# Interface substitutions in a minibinder against an N-acetyltransferase domain-containing protein

The target is an N-acetyltransferase domain-containing protein from Bacteroidota.

Target sequence: MITTASLVLRRLDLGDAPFIFQLLNTPSWKQYIGERNIKTLADAEGYIEKTIASFNELGFGPWCITLKANGQPIGICGLYQRSYLDAPDLGFAILPDYEGKGLAYESCLAVLDNVKTNHTFSGLYATTSADNTRSQNLLNRCGFNFLREITTPTGEQLNLYYLSLS

Starting binder: MRELSESEKKYLASLFGGSNFDFFEKFSSPEILKDFADHIKRLLEKGNFEAFERQLPVYLEMIRLMQ

In silico complex, binder last:
């Protein structure tokens, strides 16, 4: 569990399926984490089970962002291991109603601090679509620098960012 | 079962924690209603009692309103 000024970042559990269903159907999710065709709560549970497995098997995964004041889930922030990258990839998404409040940035800084404390990675990646200037600016504020453009195995074109932790 | 009104959807959304009206529109169809019921059953089977206790009443209220 990670605590910040405004937020508590916790592991997902199956009770978060309605929230995950909502989040994974937002445009922001499709741009950063990759398309999921989440049509049912069972699909959302499948995503949650994968995040649980990630923490158990890799020692990292996405955190559920909750408001400290009332415990309400508002987003996800954490690390993913992509088949085409040789280090973890930072990803985040916030429900539209909570955008523009600095909460994604607060979450990203907290995850990065947690990584520095609990892992020995040489660096982290992050990817964005080329037209997502808001996320590009957030990544720059977190210390990520543009590295190059990439094409994923599924043909998606992304901007690749890198943060050195050494 | 009858369709829910817009005000009934907002009411049910408030019971879920109120963050997204669009989420609740998907649970107004018979197909999605079963999806929610199955999710509730899985919470119980997996021992997620806190979520079960929070979500079962919302499901039951939705059924009551759709009668």
């Amino acid at each position: 569990m990670i605590t910040t000024a405004s937020l508590v970042l916790r592991r997902l559990d199956l009770g978060d399926a309605p929230f995950i269903f909502q989040l994974l159907n937002t445009p922001s999710w499709k741009q950063y984490i990759g398309e999921r065709n989440i049509k049912t709560l069972a699909d959302a549970e499948g995503y949650i089970e994968k995040t649980i497995a990630s923490f158990n098997e890799l020692g990292f995964g996405p955190w559920c962002i909750t408001l400290k004041a009332n415990g309400q889930p508002i987003g996800i922030c954490g690390l993913y291991q992509r088949s085409y990258l040789d280090a973890p990839d930072l990803g985040f998404a916030i429900l539209p109603d909570y955008e523009g409040k600095g909460l994604a940035y607060e979450s990203c800084l907290a995850v990065l601090d947690n990584v520095k404390t609990n892992h020995t990675f040489s660096g982290l990646y992050a990817t964005t679509s080329a037209d997502n200037t808001r996320s590009q600016n957030l990544l720059n504020r977190c210390g990520f620098n543009f590295l190059r453009e990439i094409t994923t195995p599924t043909g998606e074109q992304l901007n690749l960012y890198y943060l050195s932790l050494s | 079962m009858r369709e829910l009104s817009e005000s009934e959807k907002k009411y049910l959304a408030s019971l879920f924690g109120g963050s997204n009206f669009d989420f609740f529109e998907k649970f107004s169809s018979p197909e999605i209603l079963k999806d929610f019921a199955d999710h509730i059953k899985r919470l119980l089977e997996k021992g997620n009692f806190e979520a079960f206790e929070r979500q079962l009443p919302v499901y039951l209220e939705m059924i009551r309103l759709m009668q």

All structures and outcomes here are computed predictions, not measurements.

## The surface around target Leu41, Pro18 and Phe21

The starting binder is the initial reference. The first mutant changes its Phe36, which rests on target Leu41, to Met, and its Ala51, which grazes target Gly15, to Gly. Modelled with the target, it is seemingly a weaker binder. Met36 hardly reaches Leu41, although binder Arg54 gains a salt bridge to target Asp16. Lost aromatic packing or a helix loosened by glycine could be responsible.

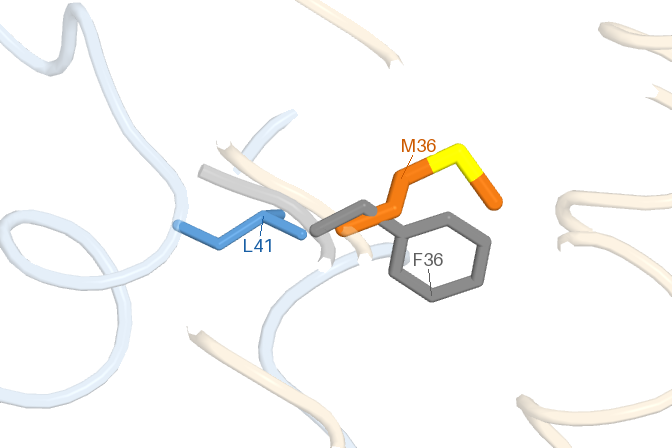
Binder Phe36 to Met beside target Leu41, with the old side chain gray, the new one orange and target residues blue. Dashes in these pictures mark polar contacts in a single prediction; the text follows the consensus of the predictions, so the two can differ.

Binder Phe16 to Leu and Leu43 to Ile alter residues lying against target Pro18 and Leu14, respectively. Together they leave predicted binding essentially as it was, and neither is kept. Leu16 only brushes Pro18, Ile43 holds Leu14, and binder Phe27 gains target Phe21 and Lys39, perhaps offsetting the loss.

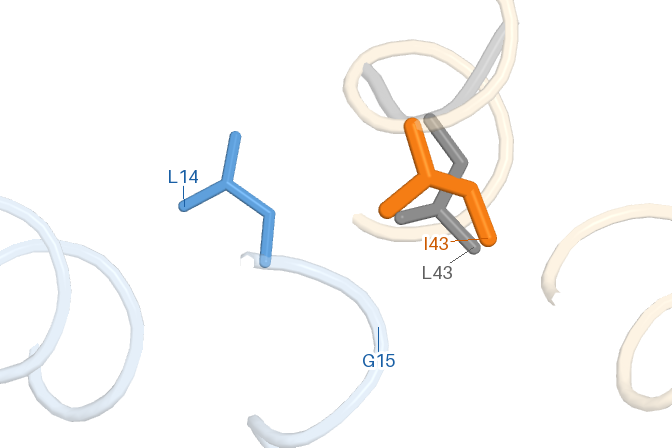
Binder Leu43 to Ile, with target Leu14 and Gly15.

Binder Ser19 to Leu is evaluated with Asp35 to Lys. Ser19 skims a patch including target Gln22 and Asp97, while Asp35 contacts target Thr40 and Leu41 and hydrogen-bonds to the Leu41 backbone. The result is predicted to be a far looser binder than the reference, with no reliable placement on the target. Lysine cannot accept a hydrogen bond as aspartate does, although Leu19 may also contribute.

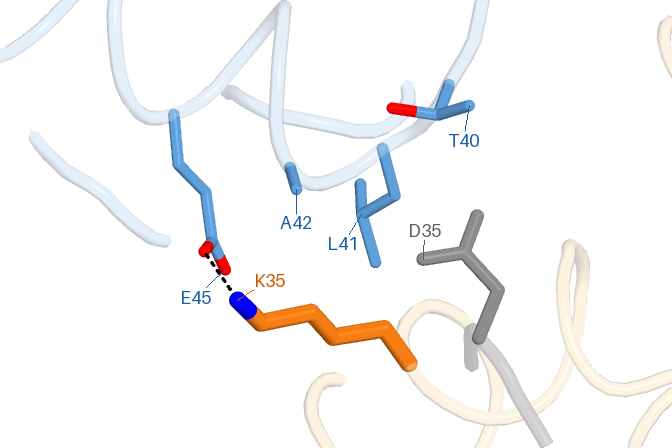
Binder Asp35 to Lys, with target Thr40, Leu41, Ala42 and Glu45.

Binder Ser19 to Ala accompanies His39 to Arg, replacing a ring that lies on target Leu41 and hydrogen-bonds to target Glu45. Modelled association is strongly disfavored relative to the reference. No dependable complex emerges; arginine may fit poorly in the ring's place, but the two effects cannot be separated.

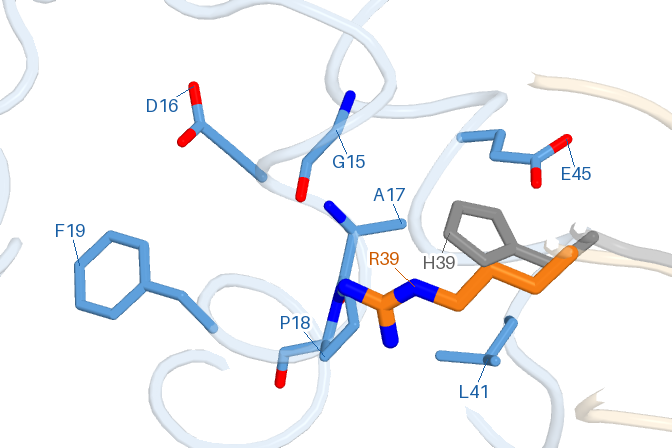
Binder His39 to Arg, overlaid on the reference pose, near target Pro18, Leu41 and Glu45.

Binder Phe16 to Gln and Lys26 to Gln replace the partners of target Pro18 and Phe21, respectively. In the prediction, this mutant seems to bind less strongly than the reference. Gln26 still meets Phe21, but Gln16 has no lasting contact and binder Lys46 leaves target Leu14. Lost nonpolar cover for Pro18 is a plausible cause.

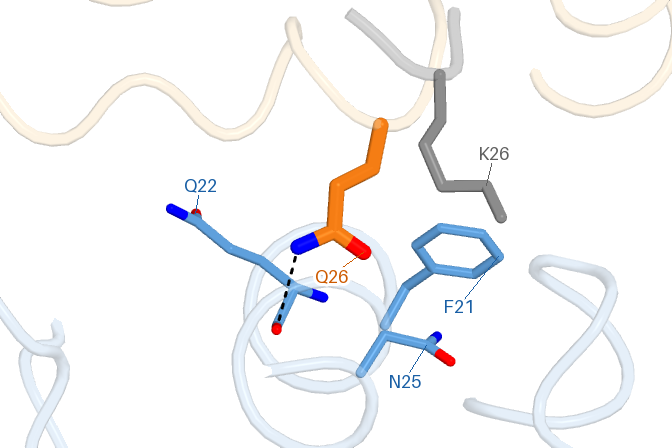
Binder Lys26 to Gln, with the reference overlaid on the new pose, near target Phe21, Gln22 and Asn25.

## The target Leu41 backbone and the surrounding helices

The next mutant combines binder Phe23 to Arg, at a contact with target Phe21, and Asp35 to Glu, at the target Leu41 backbone. Computed binding is sharply down against the reference. Glu35 keeps the hydrogen bond, but Arg23 leaves Phe21, the binder shifts, and its His39 comes off Leu41. Both a charge at a nonpolar contact and the longer acid could displace the binder.

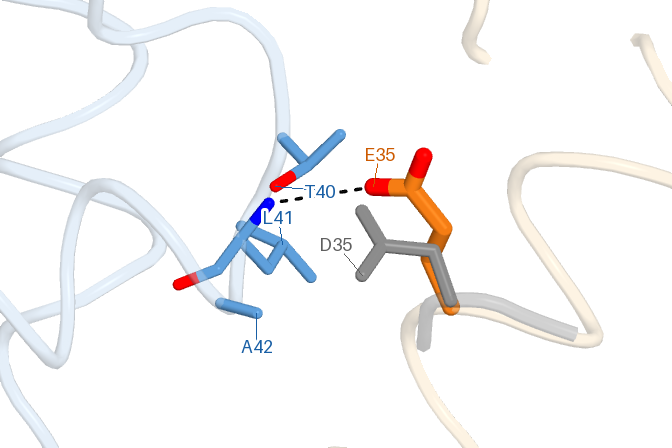
Binder Asp35 to Glu, with target Thr40, Leu41 and Ala42.

Binder Asp35 to Pro replaces the same backbone partner, while Ala51 to Asp alters a faint contact with target Gly15. The modelled mutant is seemingly a much weaker binder, and its position is uncertain. Proline offers no side-chain hydrogen bond and may distort the third helix; the charge at position 51 could add to the cost.

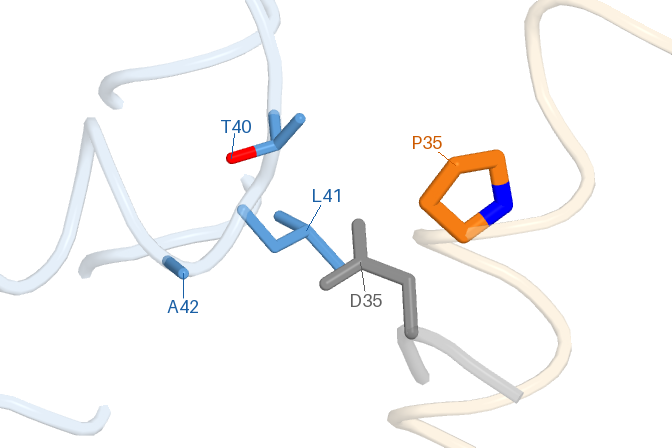
Binder Asp35 to Pro, with target Thr40, Leu41 and Ala42.

Binder Lys26 to Arg changes a neighbor of target Phe21, and Arg42 to Leu replaces the salt-bridge partner of target Glu45. The pair leaves expected binding basically unchanged and is not retained. Arg26 hydrogen-bonds to the backbone of target Asn25, and Leu42 lies against target Leu14 and Glu45. The salt bridge appears replaceable, at least alongside these new contacts.

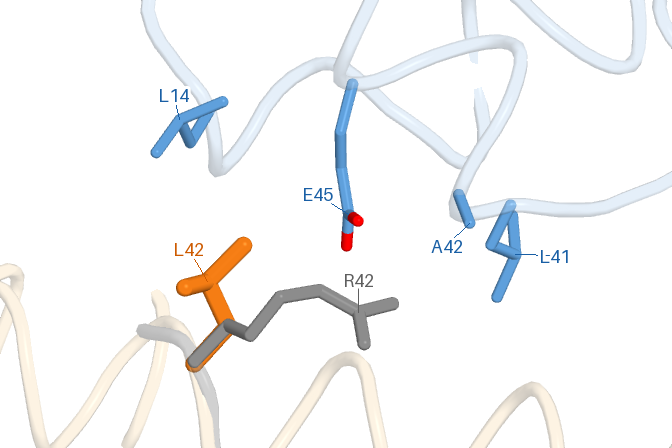
Binder Arg42 to Leu, with target Leu14, Leu41, Ala42 and Glu45.

Under evaluation next are binder Asn20 to His, at a light contact with target Gln22, and Asp35 to Ser, beside target Thr40 and Leu41. The mutant is predicted to bind about as tightly as the reference, which stays in place. His20 settles against target Gln22 and Pro96, while binder Phe36 loses Leu41. Ser35 preserves the backbone hydrogen bond, suggesting that a small hydroxyl can stand in for the carboxylate.

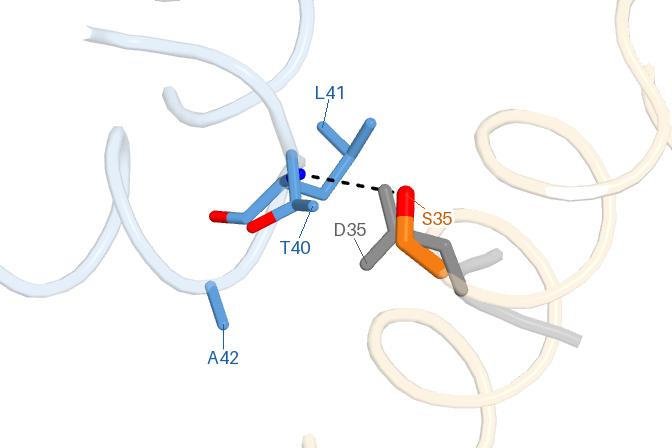
Binder Asp35 to Ser, with target Thr40, Leu41 and Ala42.

## The nonpolar patch and its polar border

Binder Phe16 to Trp and Leu43 to Phe enlarge the side chains on target Pro18 and Leu14. Predicted association is heavily disfavored relative to the reference, and no binding mode is well defined. Since leucine and isoleucine are tolerated at these respective positions, crowding at either site is a reasonable inference.

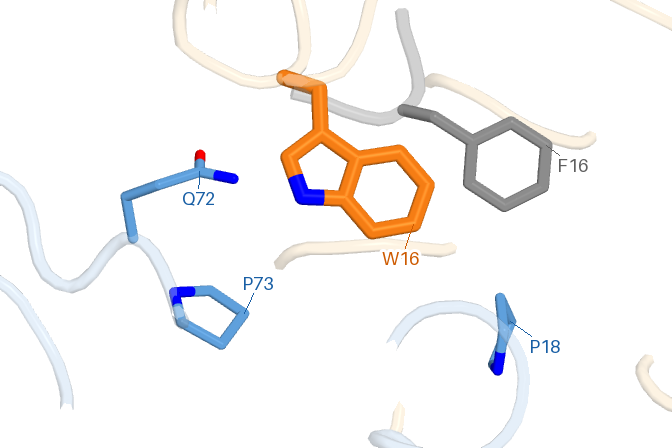
Binder Phe16 to Trp, with target Pro18, Gln72 and Pro73.

Binder Phe23 to Ile and Lys26 to Gln both alter contacts with target Phe21. As modelled, the mutant seems to bind about as strongly as the reference, and it is not carried forward. Both new residues keep Phe21, and Ile23 also reaches target Leu41. The tolerance of Gln26 here points toward Gln16 as the earlier liability.

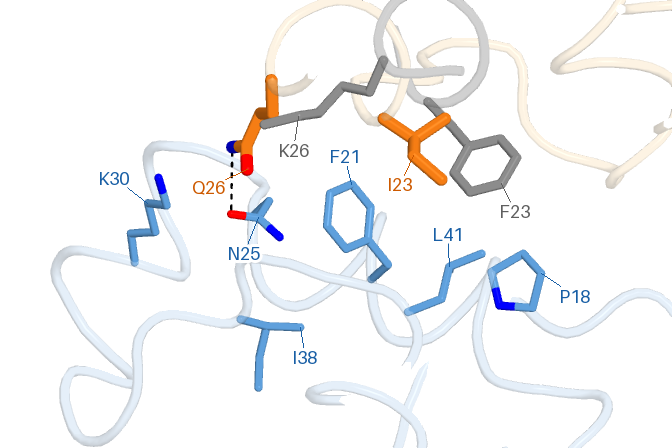
Binder Phe23 to Ile and Lys26 to Gln, near target Pro18, Phe21, Asn25 and Leu41.

Binder Phe27, which has no consistent target contact, changes to Leu, and Asp35, on target Thr40 and Leu41, to Asn. Predicted binding is down against the reference. Leu27 remains unengaged and Asn35 keeps the aspartate's contacts, yet the binder shifts and its Lys46 loses target Leu14. The contacts at the substituted positions do not explain the decline.

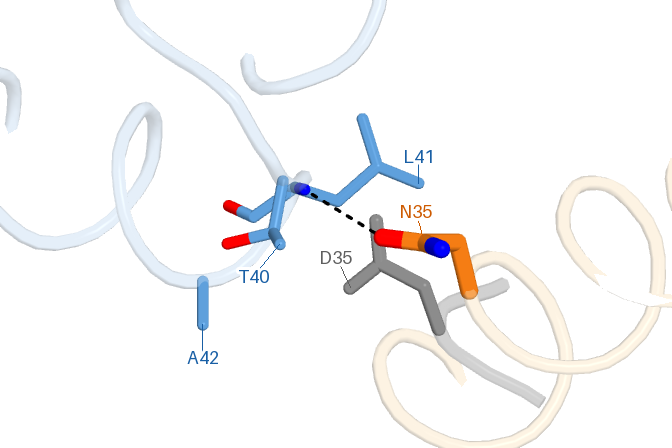
Binder Asp35 to Asn, with target Thr40, Leu41 and Ala42.

Binder Ser19 to Ala, in the loop skimming target Gln22, is now paired with His39 to Glu, at target Leu41 and Glu45. This mutant is seemingly a far weaker binder when modelled, with no trustworthy placement. Repulsion between Glu39 and Glu45 is plausible, but both His39 mutants also carry Ala19, so the cause remains open.

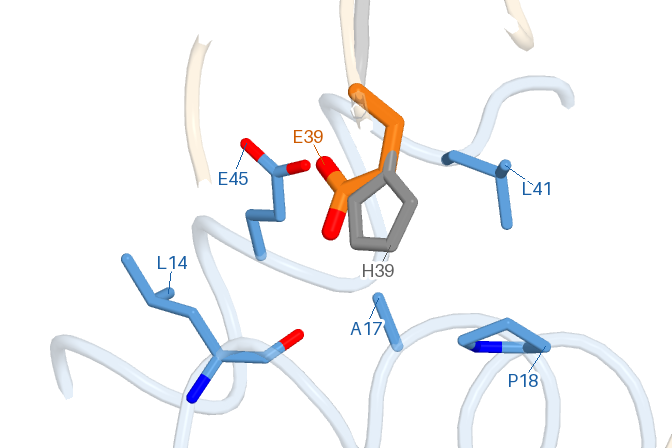
Binder His39 to Glu, overlaid on the reference pose, near target Leu14, Leu41 and Glu45.

Binder Phe27 to Glu changes a residue without a regular partner, and Asp35 to Tyr changes the one bonded to the target Leu41 backbone. Their joint effect is to reduce predicted binding greatly, leaving the complex poorly defined. Tyrosine may be too bulky for this site, and Glu27 removes a ring that could support the binder's own fold.

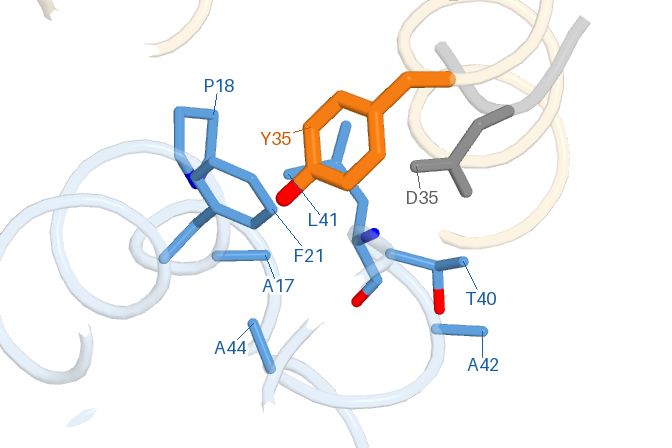
Binder Asp35 to Tyr, overlaid on the reference pose, near target Phe21, Thr40, Leu41 and Ala42.

## The binder loops and second helix, facing target Leu14 to Gln22

Binder Phe23 to Leu alters a contact with target Phe21, and Asn48 to Ser replaces a hydrogen-bond partner of target Asp13. Computed association is disfavored relative to the reference. Leu23 touches target Phe21 and Gln22, whereas Ser48 loses the bond and only grazes target Leu14. An interaction lost at position 48 with little in exchange may be the cause, though the missing ring at 23 could also matter.

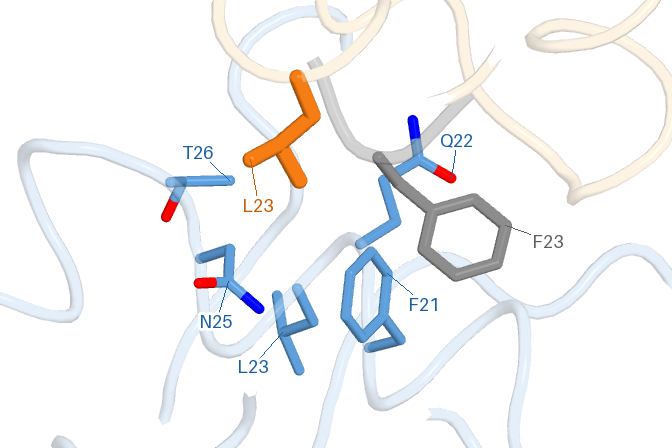
Binder Phe23 to Leu, with the reference overlaid on the new pose, near target Phe21, Gln22 and Asn25.

Binder Ser19 to Pro, in the loop near target Gln22 and Asp97, comes with Phe23 to Tyr, on target Phe21. The prediction suggests that this mutant binds more strongly than the reference, and it becomes the new reference. Tyr23 spans target Phe21 and Leu41. Pro19 makes no persistent contact, but the binder's own Phe21 now meets target Pro18 and Gln22, and its Phe27 reaches target Lys39. Proline may stiffen the loop in a useful shape, although neither substitution is tested alone.

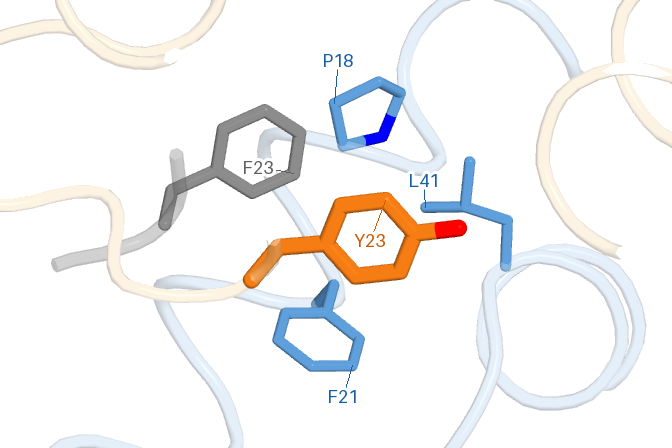
Binder Phe23 to Tyr, with target Pro18, Phe21 and Leu41.

On this background, binder Gly18, which lacks a stable contact, changes to Leu, and Asn48, hydrogen-bonded to target Asp13, to Glu. Predicted binding is up against the reference, and both substitutions are kept. Leu18 lies against target Gln22, and Glu48 trades the Asp13 bond for packing against target Leu14. Binder Pro19 now touches target Asp97, while the backbones of binder Gly17 and Asp22 hydrogen-bond to target Gln72 and Gln22, respectively. Closer seating of the two loops may explain the gain.

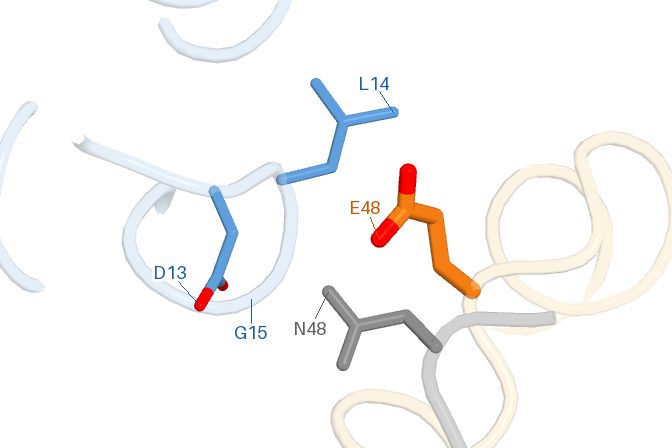
Binder Asn48 to Glu, with target Asp13, Leu14 and Gly15.

## The whole interface

The best design carries Gly18 to Leu, Ser19 to Pro, Phe23 to Tyr and Asn48 to Glu. It is predicted to bind far better than the starting binder, and its interface is modelled with confidence.

Final binder: MRELSESEKKYLASLFGLPNFDYFEKFSSPEILKDFADHIKRLLEKGEFEAFERQLPVYLEMIRLMQ

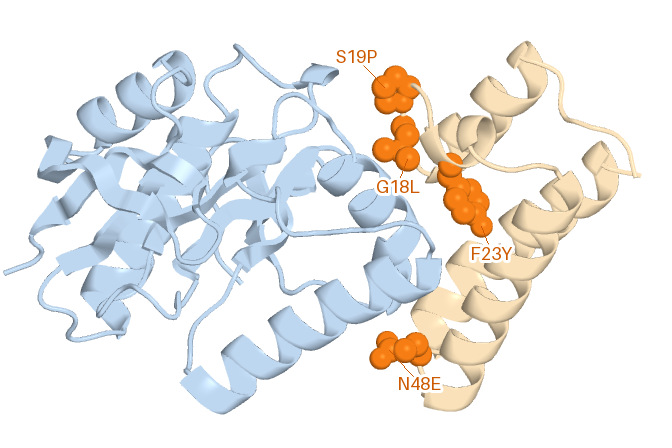
The final complex, with the target pale blue, the binder pale orange and side chains that differ from the start as orange spheres.

The predictions favor a binder that covers target Leu14, Pro18, Phe21 and Leu41 with nonpolar or aromatic side chains, supplied here by binder Phe16, Phe21, Tyr23, Phe27, Phe36 and Leu43. They also favor a binder loop with Leu18 and Pro19 against target Gln22 and Asp97, and a side chain at binder position 48 long enough to engage target Asp13 or Leu14.

Among the polar contacts, binder position 35 appears to need a compact hydrogen-bond acceptor for the target Leu41 backbone: Asp or Ser serves, while the Asn and Glu mutants fare worse despite keeping the bond. Binder His39 is best retained between target Leu41 and Glu45. Binder Arg42, Lys46 and Arg54 pair with target Glu45, Glu49 and Asp13, although position 42, like 26, tolerates change.

On the binder, the predictions argue against Gln or Trp at 16, Leu or Ala at 19, Arg at 23, Lys, Pro or Tyr at 35, Met at 36, Arg or Glu at 39, and extra bulk at 43. Because every mutant carries two substitutions, each of these single-position preferences remains an inference.